The target is a bacterial YlxP-like protein, or possibly one domain of it. The site runs across several of its strands and takes in neighbouring loops and part of a helix, mixing charged side chains with nonpolar patches.

Target sequence: MPVGLIEITMRLFGVKSLKEKRSLVRPILAKLRHDFNCAVIESDAQDSHDVFVLSAVTINTSSIEMGITLDNIFKTVEHESSLPCDVTRREIFS

The binder is a nanobody that starts as: QVQLVESGGGLVQPGGSLRLSCAASGSDFRVNLMGWYRQAPGEQRESVASMFRNGKTDYADSVKGRFTISRDNAKNTVALQMNSLKPEDTAVYYCHAFIKLRGRGYDYWGQGTQVTVSS

Co-folded model of the target and the binder:
Amino acid sequence: MPVGLIEITMRLFGVKSLKEKRSLVRPILAKLRHDFNCAVIESDAQDSHDVFVLSAVTINTSSIEMGITLDNIFKTVEHESSLPCDVTRREIFS
Amino acid sequence: QVQLVESGGGLVQPGGSLRLSCAASGSDFRVNLMGWYRQAPGEQRESVASMFRNGKTDYADSVKGRFTISRDNAKNTVALQMNSLKPEDTAVYYCHAFIKLRGRGYDYWGQGTQVTVSS
Repeated sequence: MPVGLIEITMRLFGVKSLKEKRSLVRPILAKLRHDFNCAVIESDAQDSHDVFVLSAVTINTSSIEMGITLDNIFKTVEHESSLPCDVTRREIFS
Repeated sequence: QVQLVESGGGLVQPGGSLRLSCAASGSDFRVNLMGWYRQAPGEQRESVASMFRNGKTDYADSVKGRFTISRDNAKNTVALQMNSLKPEDTAVYYCHAFIKLRGRGYDYWGQGTQVTVSS
């Protein structure tokens, strides 16, 4: 039974405070929790106005379907934010 | 221990070009994101351009088409080619990097380099 981990790093544009950052990123975290069978947190860079790092973990019955799910998590983040982002960690544990 | 070293600033006439360079020095780190910010007198620091390790870039609207960011991942360096410079580009330019050390990421800033566009 595969377990998947994805870490996504996002560049924040025009954000000037941690309060403003939270307003931008909280909807992204909520959407991932709603759309996917996953646990997701801000996992690094909590004190940065310039960078947001999230990590999500999920489970599946197939490694192929796990790969698709991790890719869809990234696409959702990219779509919801309209900000530059990259996958900075991706692991599938069988 | 991680240091960002900038170079390439100076005085140039409108329409001219400058190339900024920044190197991240230190040991045993991975640089996920590098870029430039700028700050004009009396203004807040603003993002100019950035580039992820995988080559994905972003630019401020005011510099799109005139500025090009590039990086050398092997040397942990980033460059900003600034063409068609305008007086409005006058600012101190700061190198920025997001660097993972022992599994945790931190923002690092250079000391800044002055760019002046004036007749």

All structures and binding effects described here are computed, and none has been measured. Residues are numbered sequentially along each chain, not by an antibody scheme.

At the start, the binder's CDR2 loop lies against the target's P84, C85 and D86, while CDR3 meets the stretch from D44 to V53. Framework residues reach the target's R11, F13, K16 and D50. Each trial makes a mutation in the best design so far, called the template, and is compared with it.

What does F52N, in the binder's CDR2, do?

It brings a large predicted loss. The phenylalanine rests against the target's T9, M10, R11, P84, C85 and D86, whereas the asparagine variant cannot be placed reliably on the target. A small polar amide probably cannot replace a ring that spans neighbouring strands.

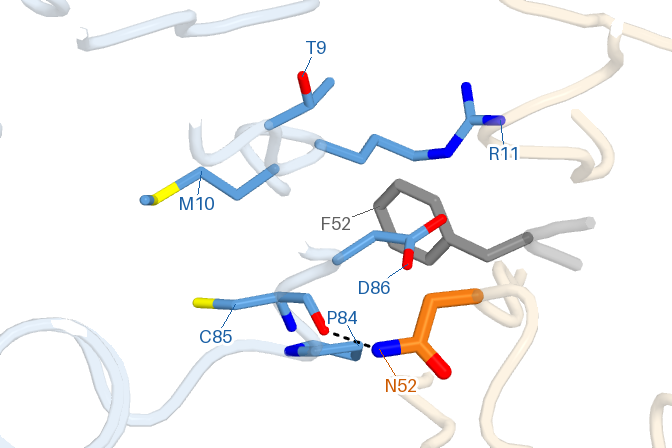
F52N is shown with the old side chain in gray, the new one in orange, and target residues T9, M10, R11, P84, C85 and D86 in blue. Throughout, dashed lines are the polar contacts of just the one model drawn; a bond that most other predictions lack is treated as absent in the text.

How does G105P fare in CDR3?

The modelled interaction gets much weaker. The glycine's backbone forms a hydrogen bond with the target's D44, and with proline no dependable bound arrangement emerges. Proline restricts the backbone and lacks an amide hydrogen, either of which could disrupt this close approach.

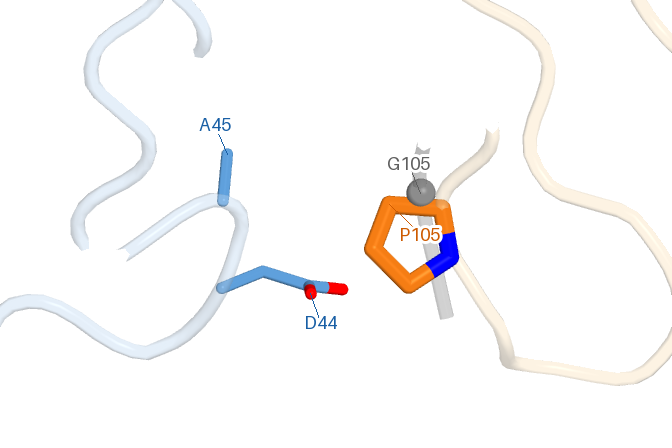
G105P is shown with target residues D44 and A45.

What comes of lengthening a CDR3 acid with D107E?

This is predicted to be advantageous, and the variant becomes the template. Like the aspartate, the glutamate hydrogen-bonds to the target's S48 and sits near the similarly charged D50, but it also touches V51. The extra methylene may supply useful nonpolar contact, although the binder's F52 loses touch with the target's R11.

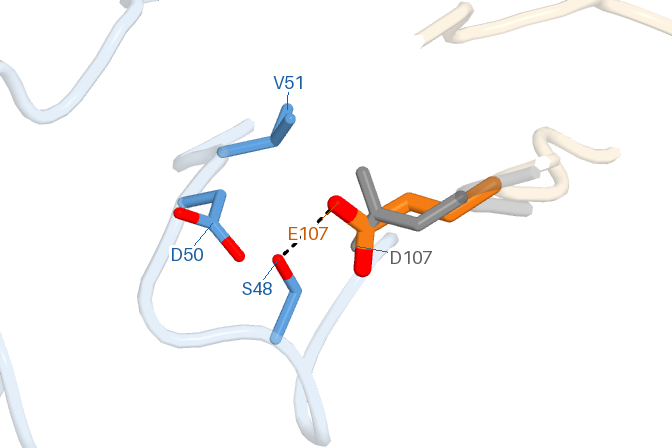
D107E appears beside the target's S48, D50 and V51.

What happens with H96V, at the base of CDR3?

The result is expected to be a far weaker binder. The histidine only grazes the target's D50 and V51, yet the valine variant has no reliable placement. Such light contacts do not explain the size of the effect, so the histidine may have a role in supporting the loop.

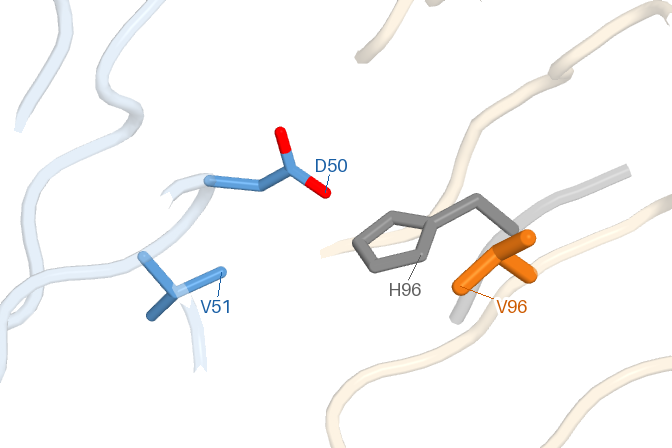
H96V is drawn with the target's D50 and V51.

How does the design respond to N32T in CDR1?

Predicted binding is essentially unchanged, and the template keeps its asparagine. Both side chains lie against the target's T88. Threonine also reaches T9, and the binder's F52 regains contact with R11, but these additions bring no evident benefit.

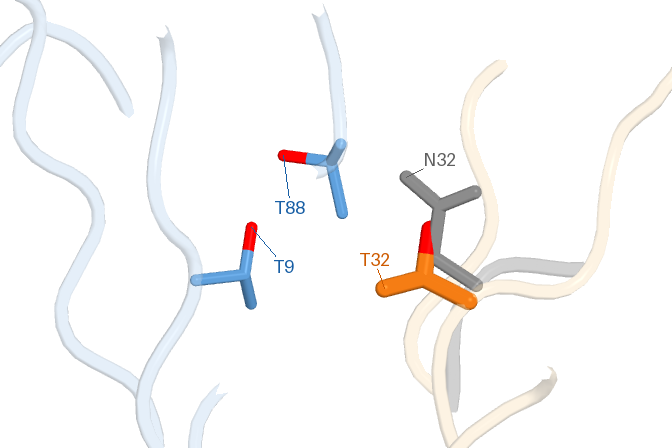
N32T is shown alongside target residues T9 and T88.

What is the effect of D58E in CDR2?

The modelled interaction gets weaker. In this template the aspartate rests against the target's P84, and glutamate keeps that contact while extending to F13. Carrying a negative charge further into this nonpolar patch may cost more than the added contact returns.

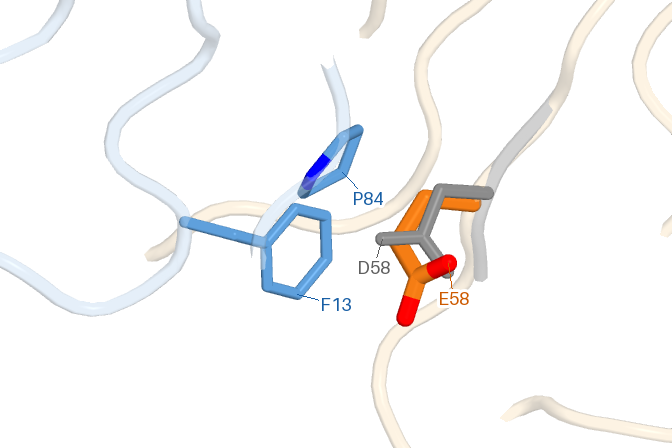
D58E appears with the target's F13 and P84.

What if L33Y puts an aromatic ring into CDR1?

The mutation is predicted to be damaging. Leucine touches the target's R11, and tyrosine spreads onto T9 and V51 as well. Elsewhere, the binder's R30 gains a hydrogen bond to the backbone of the target's T88, while the binder's N54 stops packing against D86. The contacts give no clear explanation, though the larger ring may shift the fit unfavourably.

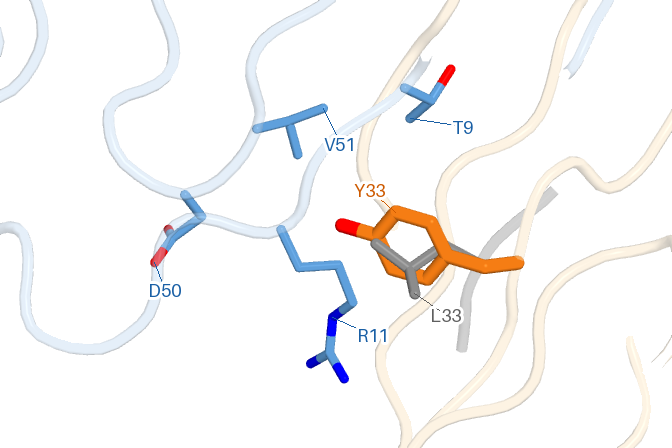
L33Y is drawn among target residues T9, R11, D50 and V51.

What does leucine do at the base of CDR3, in H96L?

It causes a large predicted loss. The histidine's faint contact with the target's D50 and V51 gives way to no consistent contact, and the binder's E107 comes away from V51. Since valine and leucine fare alike, this position probably depends on histidine's polarity or flat shape.

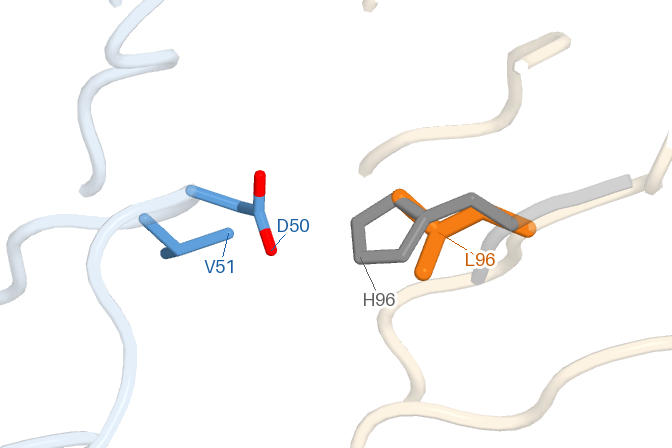
H96L is shown near the target's D50 and V51.

Where does R104H, also in CDR3, leave the design?

It is expected to be a weaker binder. Arginine and histidine both merely brush the target's D44, so direct contacts do not account for the difference. One possibility is that arginine's positive charge helps at a distance near this acidic residue, as a mostly neutral histidine would not.

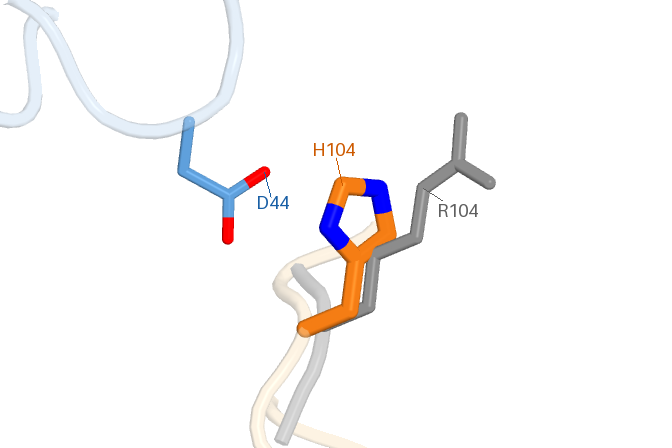
R104H appears next to target residue D44.

How does N54R in CDR2 turn out?

The modelled interaction gets stronger, and the mutation joins D107E in the template. Asparagine hydrogen-bonds to the target's D86 and lies against it, whereas arginine forms a salt bridge with D86 and reaches V87. Pairing a long, positive side chain with this acid is the likely benefit. Among other shifts, the binder's D58 forms a salt bridge with the target's R11, and the binder's Y37 loses its hydrogen bond to D50.

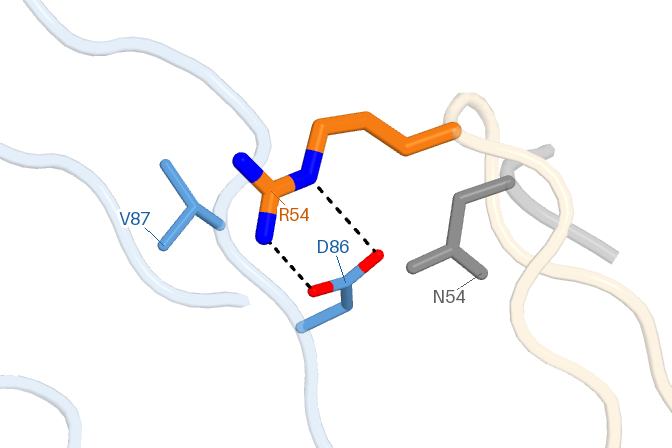
N54R is shown with the target's D86 and V87.

What follows when D58A trims a CDR2 acid to a methyl group?

There is a predicted gain, and this mutation is carried forward too. Alanine gives up the salt bridge to the target's R11 but stays against P84. The binder's Y37 recovers hydrogen bonds to R11 and D50, while its S47 and S50 lose some contact with R11. A neutral residue may suit the surroundings of P84 better, or may let R11 settle against Y37.

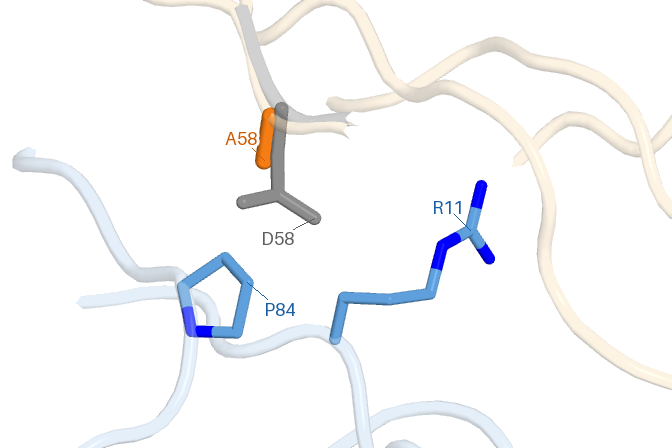
D58A is drawn with target residues R11 and P84.

What does a nonpolar side chain do in CDR1, with N32L?

It is predicted to be severely damaging. Leucine touches the target's T88 just as asparagine does, and the binder's F98 gains contact with T9, so the contacts leave the loss unexplained. Given that threonine is tolerated, the position may need something small and polar.

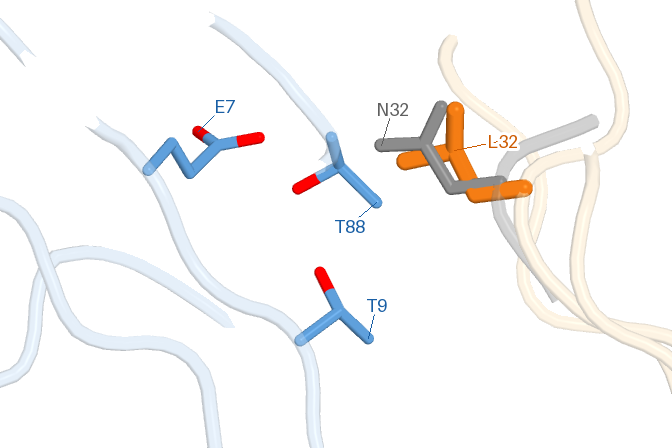
N32L appears with the target's E7, T9 and T88.

What happens when F52D places an acid in CDR2?

The modelled interaction becomes far weaker. Aspartate still meets the target's P84, C85 and D86 and even hydrogen-bonds to the backbone of C85, but it sets a negative charge beside D86. The binder's R54 loses its salt bridge to D86 and its contact with V87, and the binder's K56 loses its hydrogen bond to the C85 backbone. Repulsion probably contributes, though the result with neutral asparagine suggests that losing the ring is costly in itself.

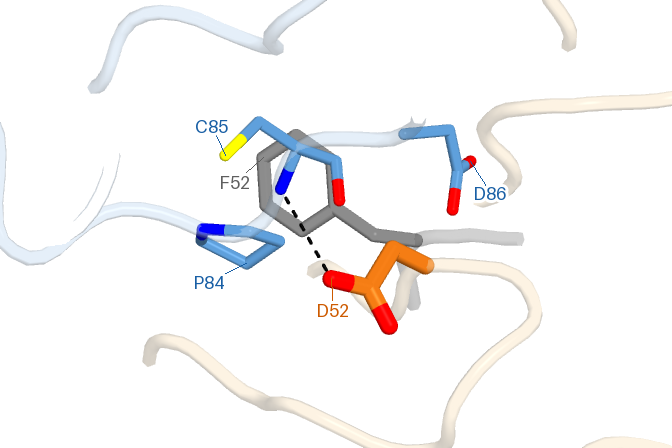
F52D is shown with the old binder laid onto the new pose, beside target residues P84, C85 and D86.

How does CDR3 take the mutation G105D?

The predicted loss is large. The backbone hydrogen bond to the target's D44 survives, but the new carboxylate lies against D44 and near E7, both also negative. The binder's H96 also loses a hydrogen bond to the target's R11. Charge repulsion is plausible here, and together with the proline result it suggests that glycine's small size or flexibility matters.

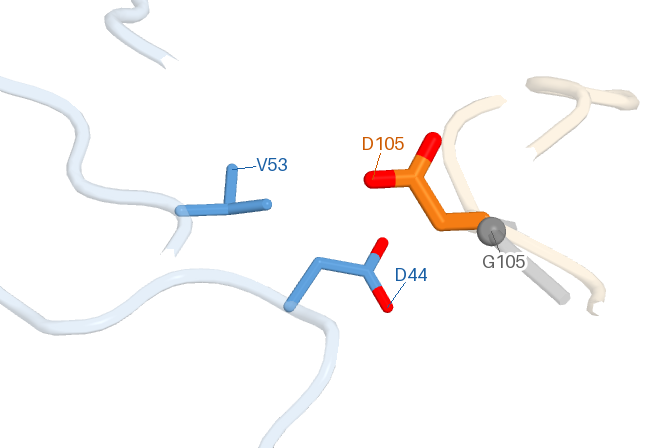
G105D is drawn with the target's D44 and V53.

What results from K56P in CDR2?

A much weaker binder is expected. Lysine forms a salt bridge with E78 on the target's helix, hydrogen-bonds to the backbone of C85 and leans on D86. Proline scarcely reaches C85, and the binder's R54 slips off V87. The missing charge and reach probably explain this, perhaps along with a distorted loop.

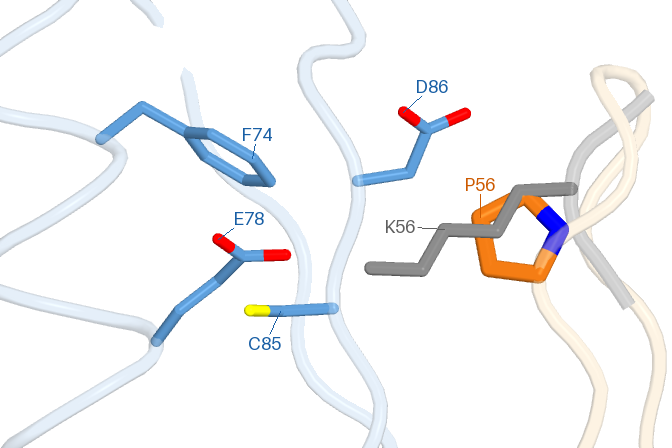
K56P appears among target residues F74, E78, C85 and D86.

What does a bulky ring do in CDR2, with A58W?

It is predicted to be tolerated, with no clear change, so the template keeps alanine. Tryptophan retains contact with the target's P84 and adds F13, while the binder's Q44 stops packing against K16. There seems to be room for bulk here, which suggests that charge is the more likely drawback of aspartate and glutamate.

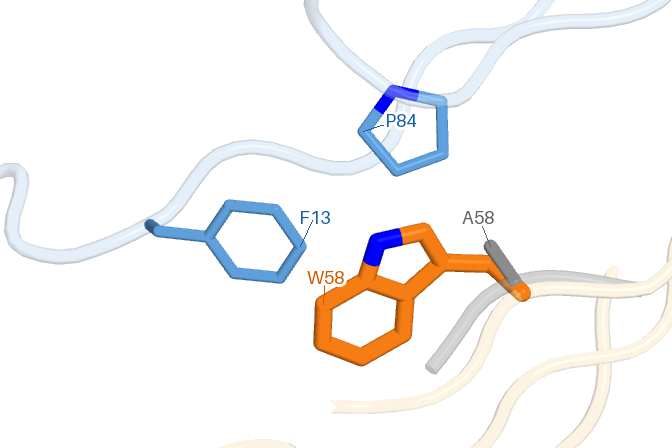
A58W is shown beside the target's F13 and P84.

The best design overall carries D107E, N54R and D58A. It is predicted to be a far stronger binder than the starting nanobody, and its interface is modelled with confidence.

Final sequence: QVQLVESGGGLVQPGGSLRLSCAASGSDFRVNLMGWYRQAPGEQRESVASMFRRGKTAYADSVKGRFTISRDNAKNTVALQMNSLKPEDTAVYYCHAFIKLRGRGYEYWGQGTQVTVSS

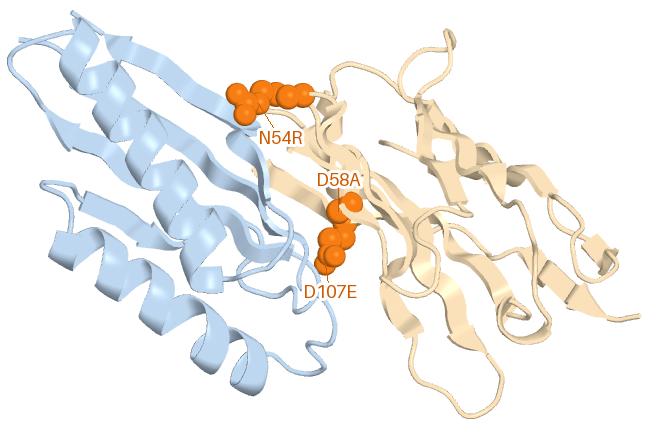
The whole final complex is shown with the target in pale blue, the binder in pale orange, and the side chains changed by N54R, D58A and D107E as orange spheres.

What, then, does this target want from a binder?

In CDR2, the predictions favor an aromatic F52 over the target's P84 to D86, with long, positive side chains at 54 and 56 to pair with the target's D86 and E78. Binder position 58 does best uncharged, and alanine is enough. In CDR3 they favor histidine at 96, arginine at 104, glycine at 105 beside the target's D44, and glutamate over aspartate at 107 near S48. In CDR1 they favor a small polar residue at 32 and leucine over tyrosine at 33.

The modelled interface also draws on binder residues that no trial changes. Y37 and S50 hydrogen-bond to the target's R11, F98 covers A45, V51 and V53, and K100 pairs with E7 and D44.

The predictions argue against acids at binder positions 52, 58 and 105, proline at 56 or 105, and aliphatic replacements at 32 or 96. Added contact alone is a poor guide: they favor matching the target's local charge while preserving residues that may shape the loops, even those that hardly touch the target.